Student: The target is bacterial tartronate semialdehyde reductase: MGGDKAIFDKYYDLMKAMAGSVVHTGEIGAGNVTKLANQVIVALNIAAMSEALTLATKAGVNPDLVYQAIRGGLAGSTVLDAKAPMVMDRNFKPGFRIDLHIKDLANALDTSHGVGAQLPLTAAVMEMMQALRADGLGTADHSALACYYEKLAKVEVTR

The starting minibinder is: SKSQRKSMERMLKIMRDYLLKRLEIYLKAKGASEKERKKEIKEFKKFLDDFFKKVLKAMENDEEDDEVMDFYEKMLEFMF

Modelled complex:
């Protein structure tokens, strides 16, 4: 494990350099906005997935069959593939914590106010994540957003 | 459980592939040669594969490797 620290430090520095560089998107400030845009899309995709699979479950349809049927089409995404199995397996170990996603969505909303862009769906998902944090799920994976919908519909999305 | 392990493995593989794609884009923008990029990608992939095996083991035992879990939490800061 001692050698692991040196290797961890090397790759932490590499990832930090990748994140601090905006070469992918051009200008210095553009890298931060790109991260915020990413976090908006990821959060909304998780919310869409959670809502759709909760609908399927409440209607008596196996959510895994729904997931398999739609994942290759326009509803498909890297988020759907990464997170739908976690939800259905009831595995909410991070991933990416709700606490961290709240911070990023707060930053996205602050930026939107500063530039005059409107993010109404992001605001709604932020409130859903805040409700889950109040329930003690701040350290759970952001796919635990499904629990918001499950509580209202009184079902569990499971396979 | 086996089901929870499989879903976590799938998520970690997606994270790995994303980080590798980000690295390739970063190195290309910095002007690294194709040979240099392939070398760096191969090394980072080996690191991530080895590291994520340790993450899975630590999560199954809940508390056994604070260094691994601390780095995993730091890595999450860079997931776009």

Every structure and binding effect we discuss is computed rather than measured.

The first design puts leucine in place of the binder's Arg22, valine in place of Glu67 and phenylalanine in place of Val68. Claim: it is a better predicted binder than our starting template. Agree or disagree?

Tutor: Disagree; it is predicted to bind far worse, with no reliable placement on the target. In the template, Glu67 hydrogen-bonds to the target's Lys5 backbone and rests against its Phe8, while the other two residues make only glancing contact. No single replacement can be blamed.

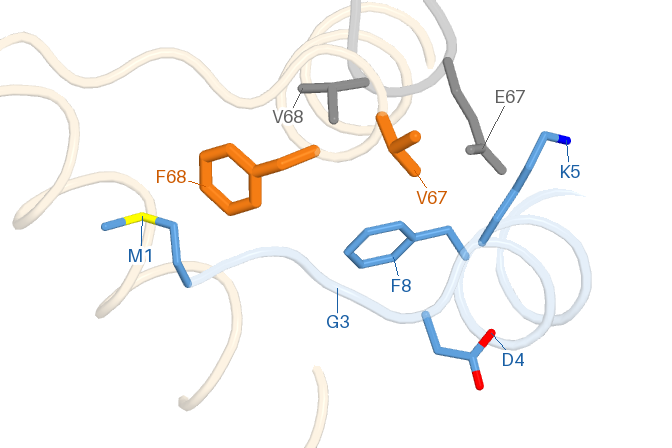
Valine in place of Glu67 and phenylalanine in place of Val68 near target Lys5 and Phe8, with old side chains gray, new ones orange and target residues blue. Each close-up shows one of several predicted models, with close polar atoms joined by dashes; the text goes by what most predictions agree on, which may be fewer bonds.

Student: Is phenylalanine in place of Asp65, with methionine in place of Val68 and arginine in place of Tyr72, an upgrade or a downgrade?

Tutor: A large predicted downgrade, without a convincing complex. Binder Tyr72 lies against target Pro94 and hydrogen-bonds to the backbone there and at Gly95. Losing that is a plausible cause, since the other two positions hardly reach the target.

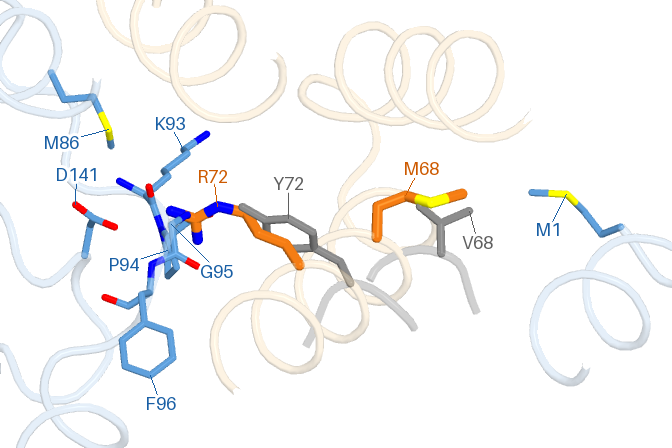
Arginine in place of Tyr72 and methionine in place of Val68, overlaid on the template's pose near target Met1, Pro94 and Gly95.

Student: Is the binder worse with isoleucine in place of Phe47 and valine in place of Phe71?

Tutor: Yes, it is predicted to bind far worse, and its position becomes uncertain. The two rings cover a hydrophobic patch formed by target Ile7, Phe8, Tyr11, Tyr12 and Met15. Smaller, branched side chains probably leave gaps.

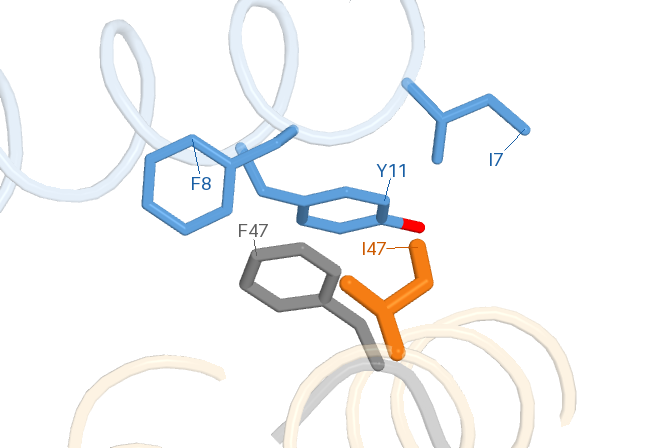
Isoleucine in place of Phe47 beside target Ile7, Phe8 and Tyr11.

Student: Does tyrosine in place of Phe47, alone, enhance predicted affinity?

Tutor: No, it is greatly diminished, and no dependable pose emerges. Tyrosine adds only a hydroxyl, which in this template may be costly to bury against target Ile7, Phe8 and Tyr11.

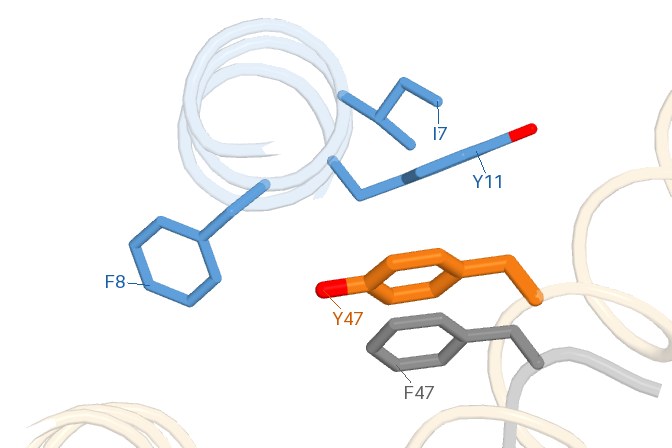
Tyrosine in place of Phe47 beside target Ile7, Phe8 and Tyr11.

Student: Claim: isoleucine in place of both Met11 and Phe80, with valine in place of Ile14, improves predicted binding. Agree or disagree?

Tutor: Disagree; it comes out far worse, with no trustworthy arrangement. In the template, Met11 meets target Met86 and Gly95, Ile14 meets target Asp81 and Ala82, and Phe80 meets target Lys35. Each replacement shortens a side chain, so lost reach may be responsible.

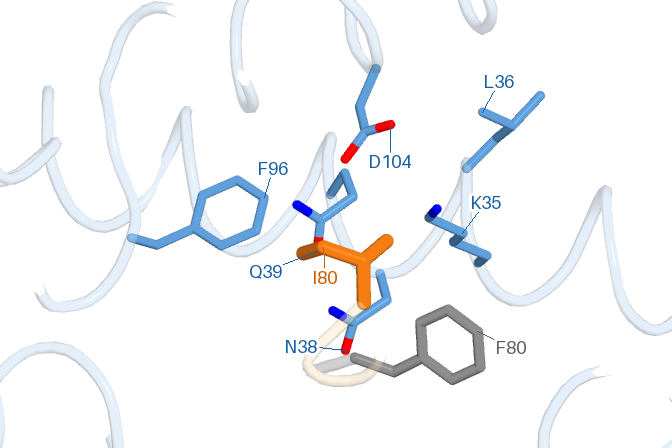
Isoleucine in place of Phe80, overlaid on the template's pose near target Lys35, Gln39 and Phe96.

Student: Is asparagine in place of Arg10, with isoleucine in place of Met75, an upgrade or a downgrade?

Tutor: A large predicted upgrade, and this design becomes the template. Arg10, on the binder's first helix, hydrogen-bonds to target Tyr67 but sits near the target's positive Arg71. Asparagine gives up that bond and presumably the repulsion, while keeping a hydrogen bond to the target's Asp81 backbone. On the third helix, isoleucine preserves the contact with target Met15. The credit belongs to the pair.

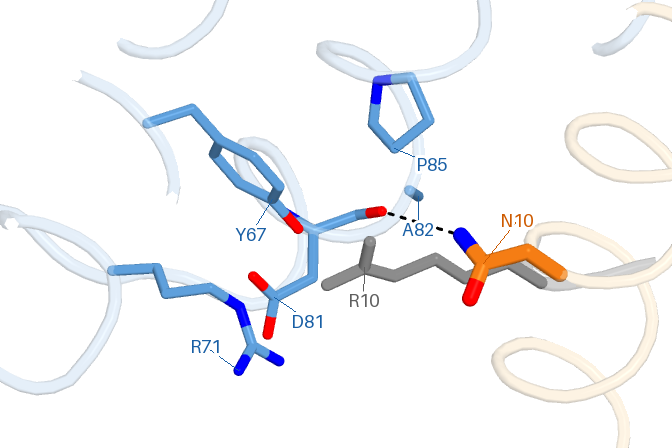
Asparagine in place of Arg10 near target Tyr67, Arg71 and Asp81.

Student: Is the binder worse with histidine in place of Phe51, asparagine in place of Asp65 and methionine in place of Phe78?

Tutor: Yes, it is predicted to bind far worse. Histidine still touches target Phe8, but is more polar. Asparagine lets go of target Met1, and methionine trades target Met18 and Ala19 for Tyr12 and Lys16. Poorer hydrophobic packing is a reasonable guess.

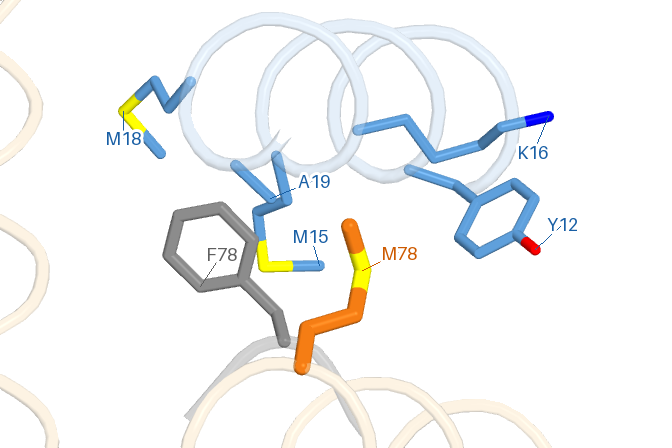
Methionine in place of Phe78 near target Tyr12, Met15, Lys16 and Ala19.

Student: Does leucine in place of Phe51, with aspartate in place of Glu67, enhance predicted affinity?

Tutor: No, it is comparable, so the template stays. Both positions keep touching target Phe8, and the replacements probably pass because one remains hydrophobic and the other acidic.

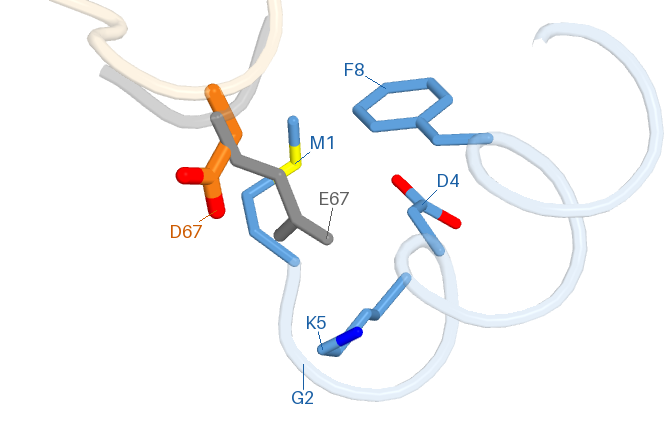
Aspartate in place of Glu67 near target Asp4, Lys5 and Phe8.

Student: Claim: on the current template, tyrosine in place of Phe47 makes a better predicted binder. Agree or disagree?

Tutor: Disagree; it is predicted to bind far worse. The ring keeps target Ile7 and Tyr11 but loses Phe8, as does binder Glu67. The hydroxyl may shift how the binder sits on this patch.

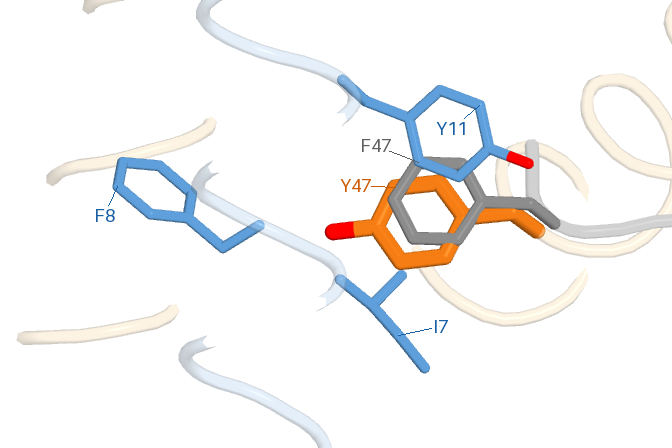
Tyrosine in place of Phe47 with target Ile7, Phe8 and Tyr11.

Student: Is tryptophan in place of Phe51 an upgrade or a downgrade?

Tutor: A large downgrade in modelled binding. Tryptophan still reaches target Phe8, but binder Glu67 loses that residue and binder Phe71 loses target Tyr11. Although contacts appear elsewhere, the bigger ring seems to disturb its neighbours, which fits the tolerance for leucine.

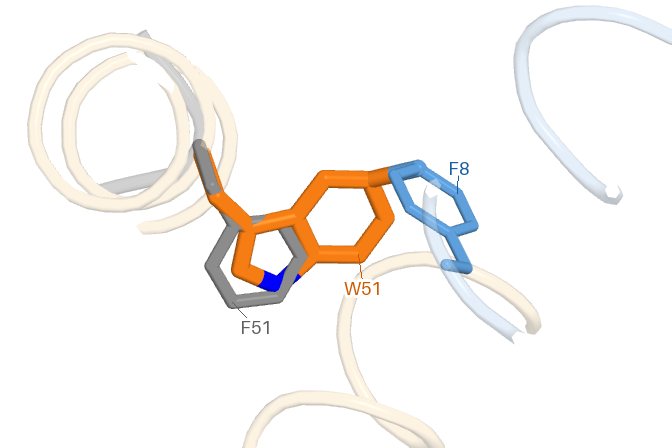
Tryptophan in place of Phe51 beside target Phe8.

Student: Is the binder worse with glutamine in place of Glu67?

Tutor: No, it is expected to bind about the same, and the template is unchanged. Glutamine lies against target Phe8 as glutamate does, suggesting that the charge is dispensable.

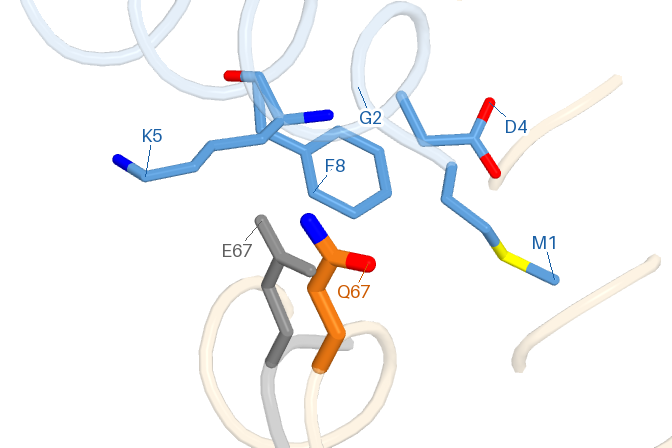
Glutamine in place of Glu67 near target Asp4, Lys5 and Phe8.

Student: Take tyrosine in place of Phe47, arginine in place of Lys54 and histidine in place of Phe71. Is predicted affinity enhanced?

Tutor: Yes, enhanced, and all three enter the template. Arginine keeps the salt bridge to target Asp4. Histidine holds target Phe8 but releases Tyr11, Tyr12 and Met15. Meanwhile the binder's Tyr47, Phe44 and Leu19 all gain contact with target Met15. Tyrosine alone fares badly twice, so its effect appears to depend on its company. Perhaps the smaller histidine makes room for it, though no design isolates that pairing.

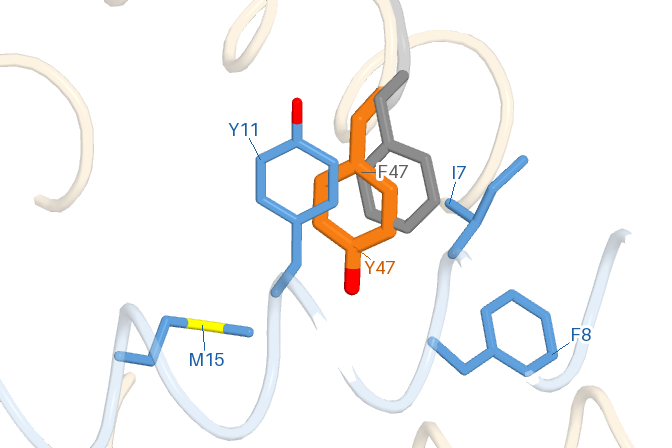
Tyrosine in place of Phe47 near target Ile7, Phe8, Tyr11 and Met15.

Student: Claim: tyrosine in place of the binder's Met11 improves predicted binding. Agree or disagree?

Tutor: Agree, it is predicted to bind better and becomes the template. The ring keeps target Met86 and Gly95 and adds Lys83, while nearby binder Ser7 gains a hydrogen bond to target Asn91. Some packing is lost elsewhere, but a broad aromatic side chain probably fills this site better.

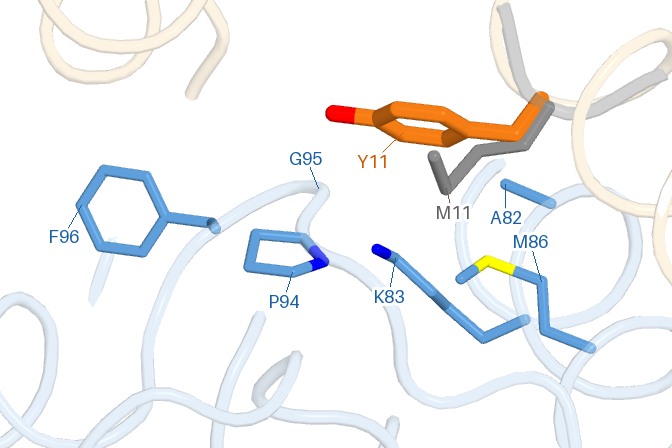
Tyrosine in place of Met11 near target Lys83, Met86 and Gly95.

Student: Is alanine in place of Ser3, with asparagine in place of Phe44, an upgrade or a downgrade?

Tutor: A large predicted downgrade. Alanine still touches target Asp89. Phe44, on the binder's second helix, spans target Tyr11, Leu14, Met15 and Met18, whereas asparagine reaches only Tyr11. Uncovering that greasy surface is the likelier cause.

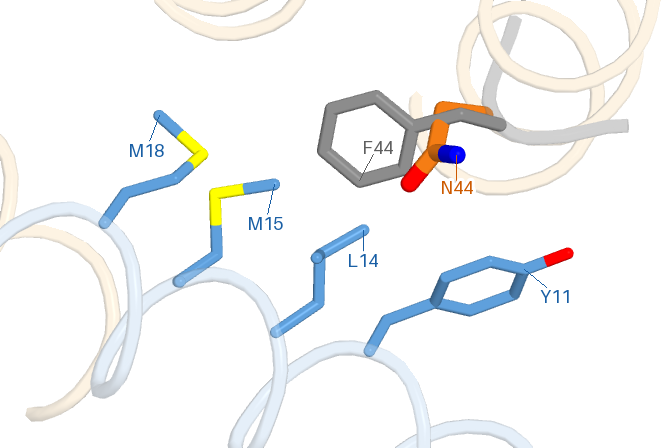
Asparagine in place of Phe44 near target Tyr11, Leu14, Met15 and Met18.

Student: Is the binder worse with aspartate in place of Lys46 and phenylalanine in place of both Met59 and His71?

Tutor: Yes, far worse in the prediction. Position 46 makes no lasting contact either way, and Phe59 adds a backbone hydrogen bond to target Lys93. Phe71 reclaims target Met15 while binder Tyr47 loses it. That fits competition between the rings, but the contacts don't settle the cause.

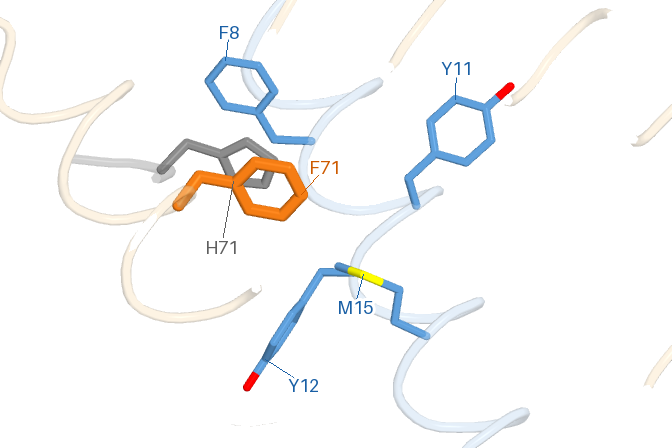
Phenylalanine in place of His71 near target Phe8, Tyr12 and Met15.

Student: Does asparagine in place of Phe78 enhance predicted affinity?

Tutor: No, it is greatly diminished. Phenylalanine lies across target Tyr12, Met15, Lys16 and Ala19. Asparagine keeps only Tyr12, and its new hydrogen bond there apparently cannot repay the lost packing.

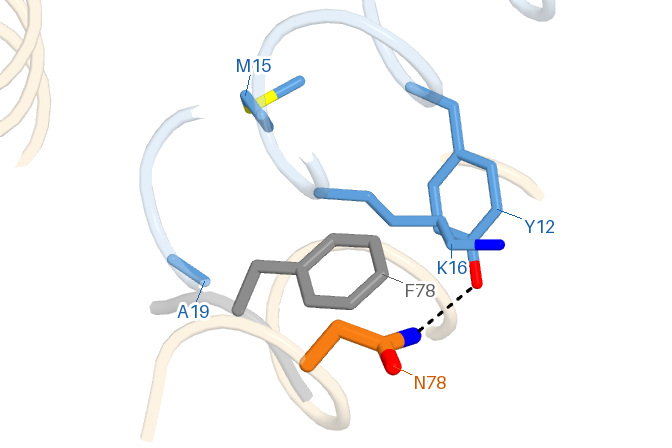
Asparagine in place of Phe78 near target Tyr12, Met15, Lys16 and Ala19.

Student: Claim: arginine in place of Glu43, with methionine in place of Leu76, makes a better predicted binder. Agree or disagree?

Tutor: Disagree; it is predicted to bind far worse. Position 43 only grazes the target either way. Position 76 shifts from target Pro94 to Gly95, and binder Glu73 loses its salt bridge to target Arg97. A disturbed fit along that loop may contribute, though neither replacement is tried alone.

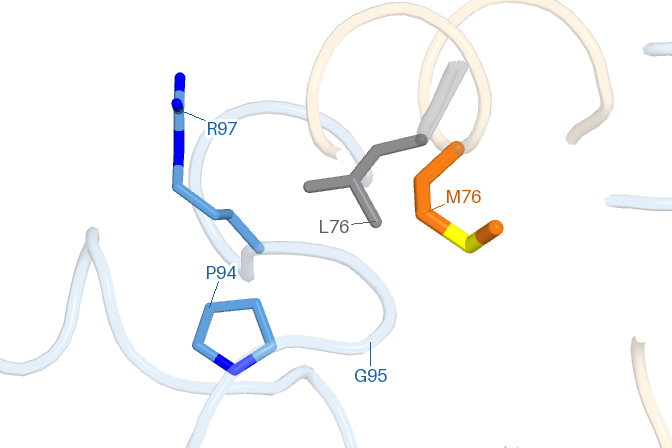
Methionine in place of Leu76 near target Pro94, Gly95 and Arg97.

Student: Which design is best overall?

Tutor: The template carrying Asn10, Tyr11, Tyr47, Arg54, His71 and Ile75. It is predicted to bind far better than the start, with a confidently modelled interface: SKSQRKSMENYLKIMRDYLLKRLEIYLKAKGASEKERKKEIKEFKKYLDDFFKRVLKAMENDEEDDEVMDHYEKILEFMF

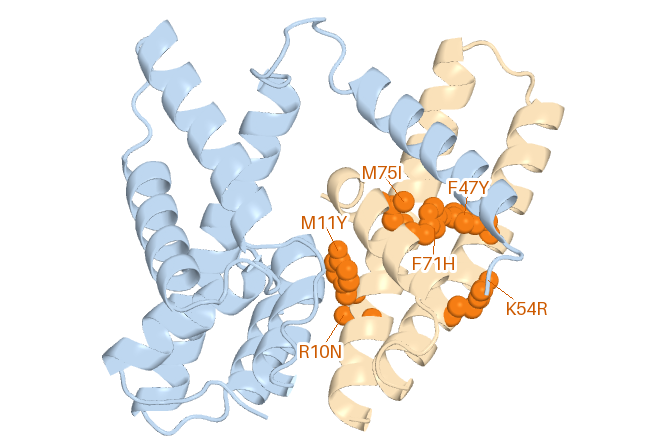
The whole final complex, with the target pale blue, the binder pale orange and side chains that differ from the start as orange spheres.

Student: What does this target want from a binder?

Tutor: The predictions favor hydrophobic cover along the target helix from Ile7 to Ala19. On the binder, that means phenylalanine at 44 and 78, phenylalanine or leucine at 51, and an aromatic ring at 47, where tyrosine is favored only alongside Arg54 and His71. The best design also keeps a positive residue at 54 facing target Asp4, while position 67 accepts glutamate, aspartate or glutamine.

Along the target's stretch from Asp81 to Arg97, they favor tyrosine at binder position 11, neutral asparagine at 10, tried together with Ile75, and keeping Tyr72, Glu73 and Leu76 against the target loop.

They argue against small polar residues on the hydrophobic patch, tryptophan at binder position 51 and, probably, a positive charge beside target Arg71.